# Editing a nanobody against a UrcA family protein

The target is a UrcA family protein from Asticcacaulis: MSRRLALSALLAFLTPMSAHADTAFNDAVLRYEINMKNVEVQVTGAATQAQLGQDAAACAALKEAIKSYDYALGSLDMAEKAPANPADKPRPTKEQFETARQDIRDKKAMFAPIVEESCNRAKVK

The starting nanobody, numbered sequentially along its chain: QVQLQESGGGLVQAGGSLRLSCVASGRISDDYIHVWFRQAPGKERKFVAAIIASGTYYAESVKGRFTISRDNAKNTVHLQMNSLKPEDTAVYYCHSFDIARFTDYWGKGTQVTVSS

Here is the predicted structure of the unmutated complex.
């Protein structure tokens, strides 16, 4: 009972942060942010698991990070295509969208061989 | 905070060699990922090579011609580029990534121009 009340209070606190409106643009930006944060959680978690010799867990975390990058790219596309709405947060420029995409592509290219190595280690023994 | 400075770029004939260096101004550790990227005019920046504690990795287009290495005593990462082709002409960027803090550091880039 008390945990349900605490959760309700937390959700009420979080509601003002997104109270403007659930526009198509604002929703897409939120999805982008959630996926980018999940990448950070999964990559740092994978590093910890690799240090502990837990190659299967490191492999799984890195694969999840790559998937979250792909979801973030999709969210950027949705945000850029979303119809203009007065309740939208400030919209990035075309160049800012491309910079965000390039950052994701750079990171995926950097992580790709590391994911392959980590997952190959998980298969061997 | 880490600052990265590339050097060793320049003009070279096709078939020649260049050695790029990237010196870090702060401590870098074994759990950083060190990467070379390159960007030709009007094109997307592309991965070239990476080095981590456990190994080295290369884009297919440079395998067998380029070698990434690090010198921990000098806080430096190198890219040895052999058998250079005009297609290798680009600005080369040094990048270091602190995995534990999820933090990027970028150099300003060095120009490599390979003439026919």
């Amino acid at each position: 009972m008390s945990r349900r009340l605490a959760l309700s209070a937390l959700l009420a606190f979080l509601t003002p942060m997104s109270a403007h409106a659930d526009t198509a643009f604002n929703d897409a930006v939120l999805r982008y942010e959630i996926n980018m944060k999940n990448v950070e959680v999964q990559v740092t978690g994978a590093a910890t698991q690799a240090q502990l010799g837990q190659d299967a867990a490191a492999c799984a975390a890195l694969k999840e990070a790559i998937k979250s990058y792909d979801y973030a790219l999709g969210s950027l596309d949705m945000a850029e295509k979303a119809p203009a709405n007065p309740a939208d947060k400030p919209r990035p420029t075309k160049e800012q969208f491309e910079t965000a995409r390039q950052d994701i592509r750079d990171k995926k290219a950097m992580f790709a061989p590391i994911v392959e190595e980590s997952c190959n280690r998980a298969k061997v023994k | 905070q880490v600052q990265l400075q590339e050097s060793g770029g320049g003009l070279v004939q096709a078939g020649g060699s260049l050695r790029l260096s990237c010196v870090a101004s702060g401590r870098i550790s074994d759990d950083y990922i060190h990467v070379w990227f390159r960007q030709a005019p009007g094109k997307e920046r592309k991965f070239v090579a990476a080095i981590i504690a456990s190994g080295t990795y290369y884009a297919e287009s440079v395998k067998g011609r380029f070698t990434i290495s690090r010198d921990n005593a000098k806080n430096t990462v190198h890219l040895q580029m052999n058998s250079l082709k005009p297609e290798d002409t680009a600005v080369y960027y040094c990048h270091s990534f602190d995995i534990a803090r999820f933090t990027d550091y970028w150099g300003k880039g060095t120009q490599v121009t390979v003439s026919s």

All structures and binding changes here are computed predictions, not laboratory measurements.

## 1. I52L and F102N

What happens with I52L in the nanobody's CDR2 loop and F102N in CDR3?

Predicted affinity decreases. Leucine keeps I52's contact with target I114, but whereas F102 lies against V39, E40 and V43 on a target helix, asparagine reaches only E40. Losing the ring's hydrophobic cover over the valines is the likelier cause.

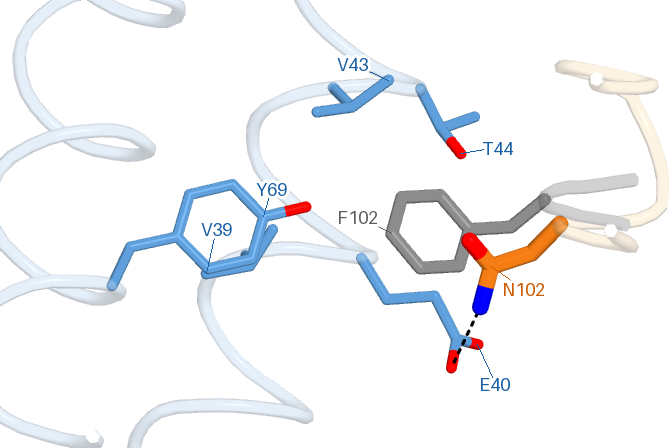
F102N beside target V39, E40 and V43, with the old side chain gray, the new one orange and target residues blue. The close-ups each come from a single predicted structure, whose polar contacts are dashed; some don't hold up in repeat predictions, and the text doesn't count them.

## 2. S54Y, Y57N and F102R

How does a mutant with S54Y and Y57N in CDR2, plus F102R, fare?

It is predicted to weaken binding greatly. In the parent sequence, S54 grazes target E117, while Y57 rests on target P113 and hydrogen-bonds to E117. The mutant cannot be placed reliably, so its contacts are unknown, though charged arginine may suit the valines beneath position 102 poorly.

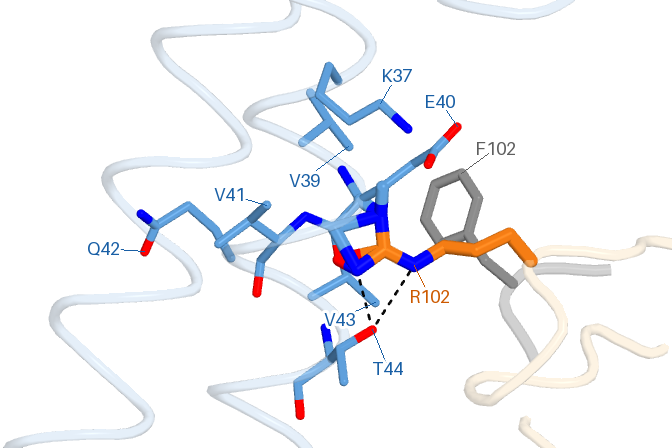
F102R near target V39, E40 and V43.

## 3. Y57P, I99Y and F102L

What if Y57P accompanies the CDR3 edits I99Y and F102L?

The modelled interaction gets much weaker, with no dependable binding position. Proline cannot supply Y57's hydrogen bond, and leucine offers less surface than F102. Tyrosine adds bulk where I99 skims target V43, T44 and A47. Any of these could contribute.

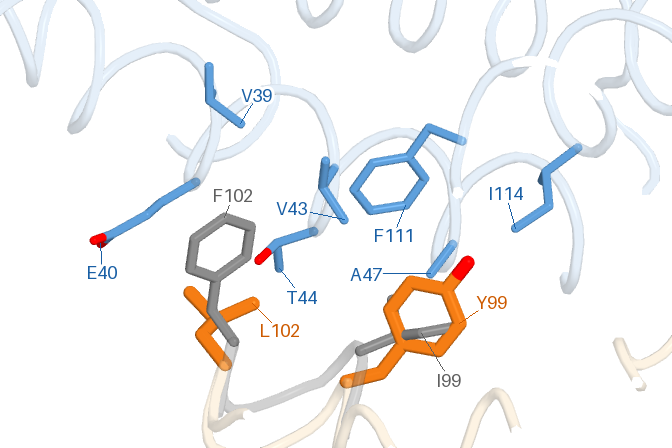
F102L and I99Y near target V39, V43, T44 and A47.

## 4. I33L, S54R and H95N

What follows from I33L in CDR1, S54R in CDR2 and H95N in CDR3?

The combination is predicted to be neutral, and the parent sequence stays. L33 retains target M110 and I114 and adds F111. N95 has less contact with M110 than histidine does, and R54 brings its positive charge near target R121. Gains and losses may cancel.

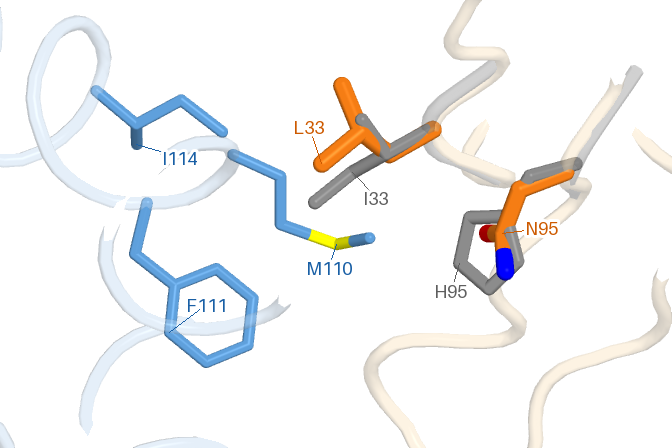
I33L and H95N beside target M110, F111 and I114.

## 5. Y32F and A53R

How do Y32F in CDR1 and A53R in CDR2 affect the design?

Together they are expected to enhance affinity, and both enter the parent sequence. One removes a hydroxyl and the other adds a positive charge, but neither position touches the target consistently before or after. The contacts leave this gain unexplained.

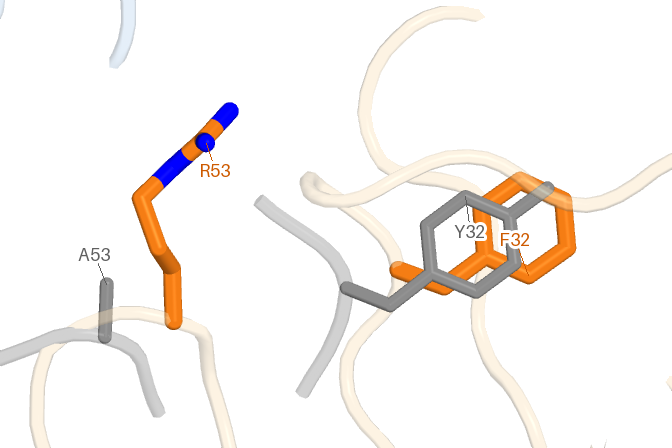
Y32F and A53R, with no target residue close enough to draw.

## 6. I33F and F102L

What happens when I33F adds one aromatic ring and F102L removes another?

Predicted affinity falls sharply, and the mutant's placement is uncertain. Phenylalanine may crowd the space I33 fills against target M110 and I114, while leucine may cover F102's patch less well. The two effects cannot be separated.

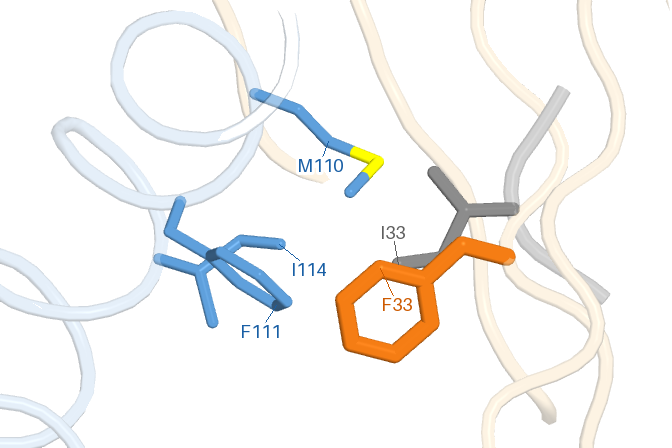
I33F near target M110, F111 and I114.

## 7. D30S and A100L

What is the effect of D30S in CDR1 with A100L in CDR3?

Predicted affinity is about unchanged, so neither is kept. Position 30 stays out of steady contact. A100 only brushes target T44, whereas leucine settles against target A47, and binder I99 engages target V43 and A47. Binder W106 loses target D106, perhaps offsetting this extra hydrophobic contact.

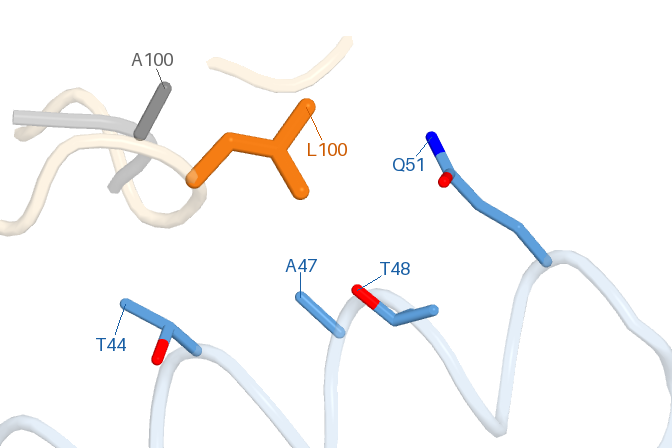
A100L beside target T44, A47, T48 and Q51.

## 8. F97L, F102Y and D104E

How does CDR3 respond to the chemically conservative edits F97L, F102Y and D104E?

They are predicted to be strongly deleterious, leaving no trustworthy complex. In the parent sequence, F97 lies against target K107, M110 and F111, and D104 forms a salt bridge with K107. A lost ring, an added hydroxyl or a longer acid could each spoil a close fit.

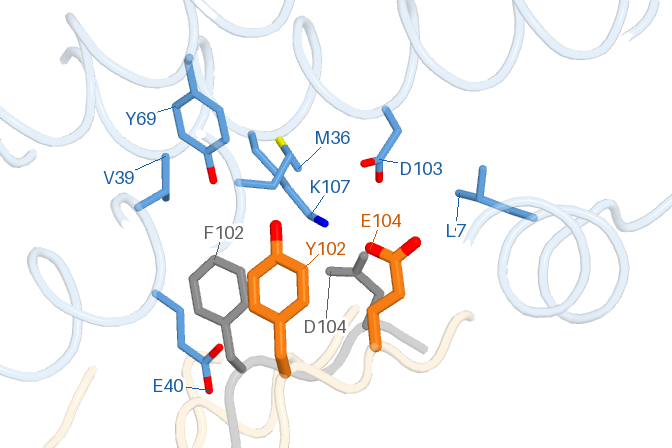
F102Y and D104E near target V39, E40, D103 and K107.

## 9. F102K and D104Q

What if F102K and D104Q make CDR3 more positive?

This is expected to reduce affinity greatly. The new contacts are uncertain, but lysine replaces a ring suited to the target's valines, and glutamine lacks the charge that pairs with target K107. Both losses plausibly matter.

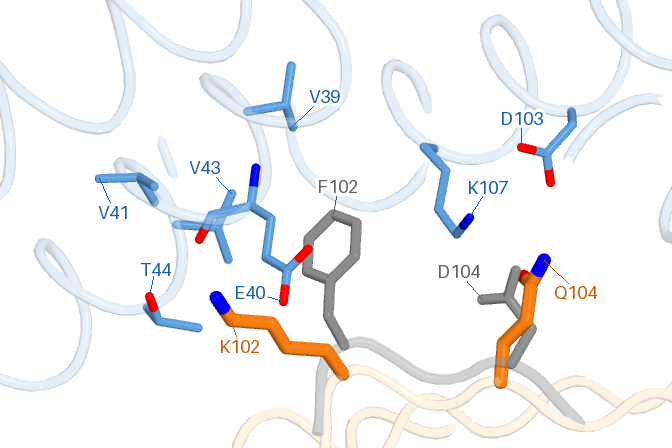
F102K and D104Q laid onto the parent's pose, near target V39, V43 and K107.

## 10. H95I, A100S and D104Y

What comes of H95I, A100S and D104Y, all in CDR3?

The modelled interaction gets far weaker, and no reliable arrangement emerges. Tyrosine cannot reproduce D104's salt bridge, and branched isoleucine changes the shape that position 95 presents to target M110. Whichever edit is responsible, keeping F102 is not sufficient.

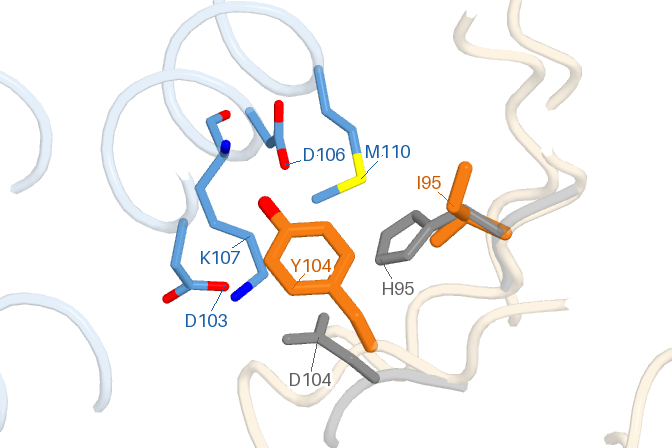
D104Y and H95I laid onto the parent's pose, near target D103, D106, K107 and M110.

## 11. D31N and F102N

How does the mutant pairing D31N in CDR1 with F102N compare?

It is predicted to weaken binding. The nanobody shifts, and N102 leaves the valine patch to hydrogen-bond with target D103. N31 grazes target E40 and T44, while binder R45 loses its backbone hydrogen bond to target Q102. The new polar contact apparently cannot replace the ring's packing.

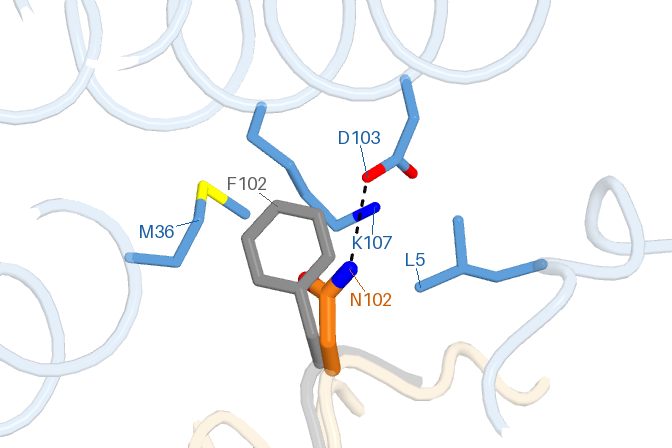
F102N near target M36, D103 and K107, with the old binder laid onto the new pose.

## 12. D31N and G55R

What if D31N is paired with G55R in CDR2?

Predicted affinity increases, and both edits join the parent sequence. Glycine makes no steady contact, but arginine reaches target E117 and forms a salt bridge, despite the nearby positive charge of target R121. N31 only brushes target Q51. The bridge is a plausible explanation, although G55R is not tested alone.

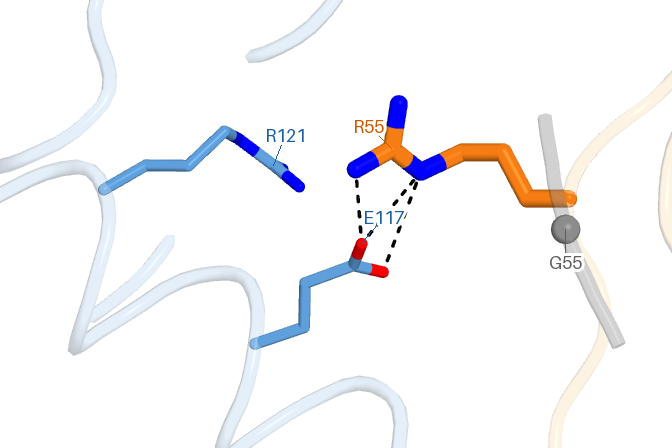
G55R beside target E117 and R121.

## 13. F102I and D104G

What happens when F102I and D104G shrink two CDR3 residues?

Predicted affinity decreases steeply. Isoleucine keeps target V39 and E40 but misses V43, and glycine gives up the salt bridge to target K107. Bridges from binder E44 to target R105 and binder R55 to target E117 also vanish, suggesting a loosening across the interface.

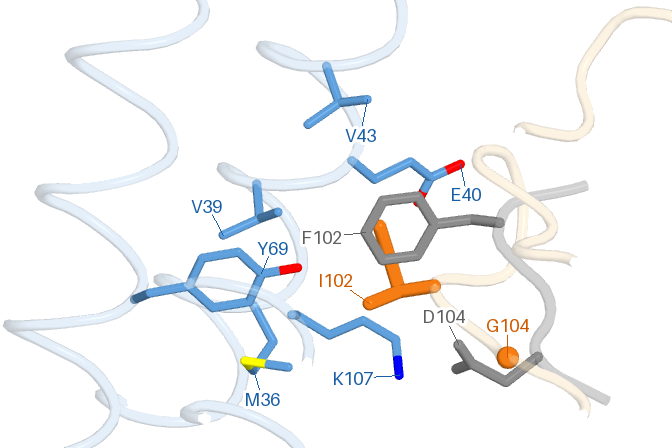
F102I and D104G near target V39, E40, V43 and K107.

## 14. H34L, I52L and A100L

What does placing a leucine in each CDR, through H34L, I52L and A100L, do?

The modelled interaction stays about the same, and the edits are dropped. None of these positions holds a steady target contact in either this parent sequence or the mutant, which probably explains the indifference.

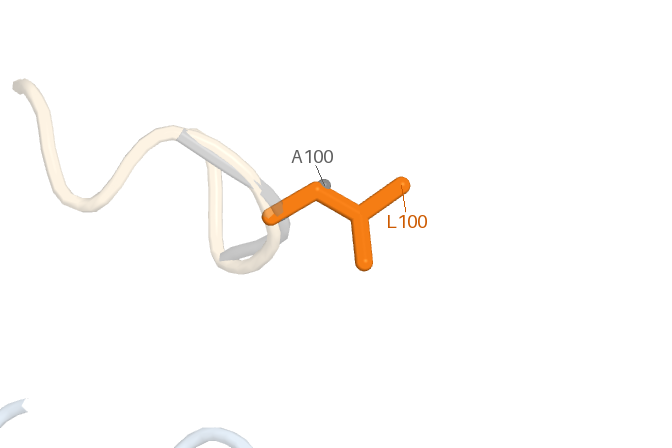
A100L, with no target residue near enough to show.

## 15. I33V and F102R

How does I33V in CDR1 fare alongside F102R?

The pair is predicted to be deleterious. The nanobody shifts, and R102 leaves the valine patch for target M36 and a salt bridge with target E33. Binder V33 trades target M110 for F111, and framework residues F37, E44 and R45 lose contacts. The new bridge seems too little compensation.

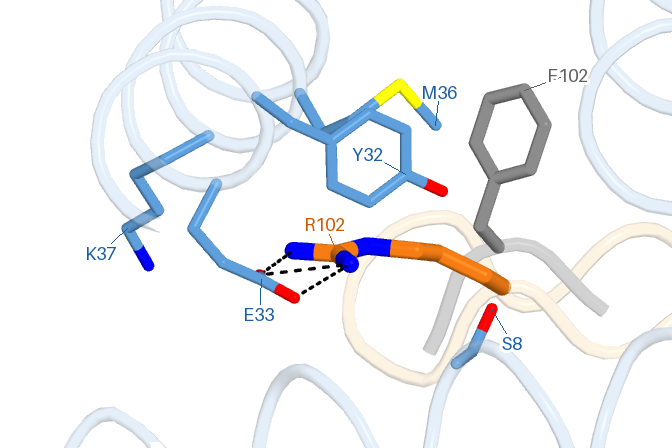
F102R near target E33 and M36, with the old binder laid onto the new pose.

## 16. R55S, Y57N and H95K

What results from R55S and Y57N in CDR2 with H95K in CDR3?

They are predicted to strengthen binding, and all three enter the parent sequence. In a shifted pose, both CDR2 positions release target E117. S55 meets target P113, while N57 hydrogen-bonds to the backbone of target A109 and nestles against A112 and P113. K95 keeps the contact with target M110.

Smaller side chains may let CDR2 sit closer to the helix, and removing R55 may ease repulsion from target R121, but no edit is isolated. Y57N also appears in mutant 2, so its companions or context probably matter.

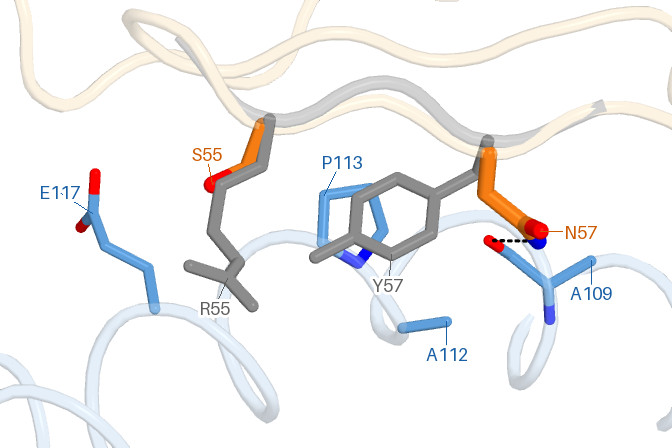
Y57N and R55S near target A109, A112, P113 and E117, with the old binder laid onto the new pose.

## 17. N57W and F102Y

What happens when N57W and F102Y enlarge residues in CDR2 and CDR3?

The modelled interaction gets much weaker, and the nanobody adopts a different pose. W57 loses the backbone hydrogen bond and lies against target A47, I114, E117 and S118, while Y102 moves to target M36. The added bulk or hydroxyl may not fit the earlier arrangement.

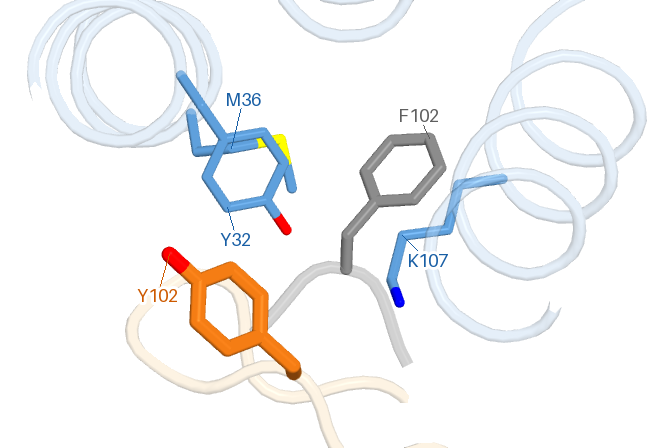
F102Y near target Y32, M36 and K107, with the old binder laid onto the new pose.

## 18. I33Q, S55T and F102L

How do I33Q, S55T and F102L, one in each CDR, affect the design?

They are expected to reduce affinity greatly, and the mutant cannot be positioned with confidence. Glutamine puts a polar group where I33 meets hydrophobic target M110, F111 and I114. Threonine adds a branch beside target P113, and leucine again removes the ring at 102. Each could contribute.

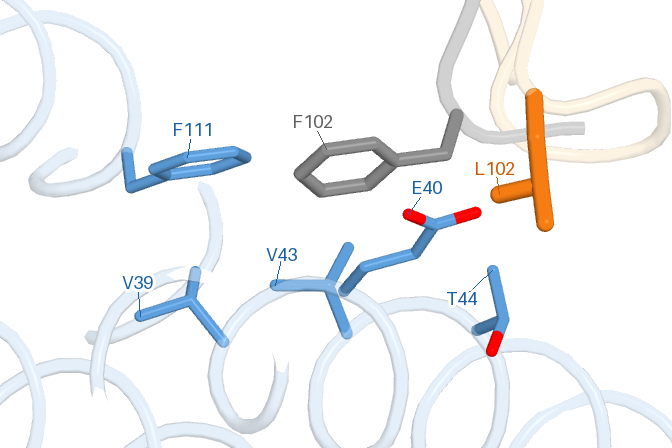
F102L laid onto the parent's pose, near target V39, E40, V43 and T44.

## What this target wants from a binder

The best design is mutant 16, with predicted binding far stronger than at the start. It carries D31N, Y32F, A53R, G55S, Y57N and H95K.

Its sequence: QVQLQESGGGLVQAGGSLRLSCVASGRISDNFIHVWFRQAPGKERKFVAAIIRSSTNYAESVKGRFTISRDNAKNTVHLQMNSLKPEDTAVYYCKSFDIARFTDYWGKGTQVTVSS

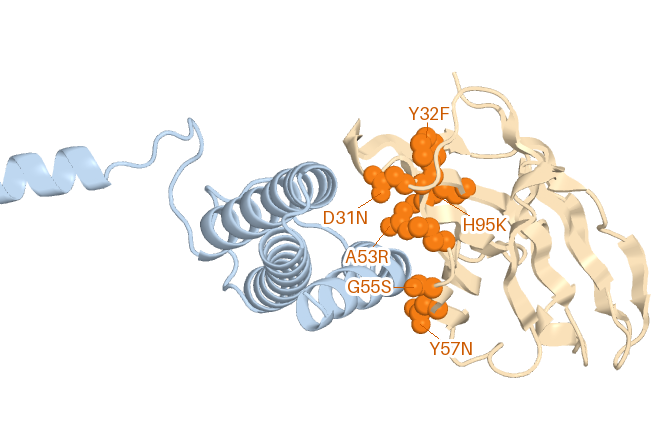
The final complex, with the target pale blue, the binder pale orange and side chains that differ from the start as orange spheres.

The predictions favor phenylalanine at binder position 102, against target V39, E40, V43 and T44. Every mutant replacing it loses predicted affinity, whether the substitute is polar, charged, aliphatic or tyrosine, although each also carries other edits.

They also favor hydrophobic cover around target M110, F111 and I114, supplied by binder I33, V35, F47, I52, F97 and I99, with K95 also against M110. Leucine appears tolerated at 33. Framework residues F37 and F47 hold target D106.

In CDR2, the favored combination has small polar residues at 55 and 57 beside target P113, with N57 bonding to the target backbone. Binder R53, initially out of contact, ends up forming the salt bridge to target E117.

The predictions argue against replacing F102 and, less directly, against aromatic or polar residues at 33, tryptophan or proline at 57, and leucine at 97. Binder D104 also merits caution: it is not among the final contacts, but every mutant altering it has much weaker predicted binding.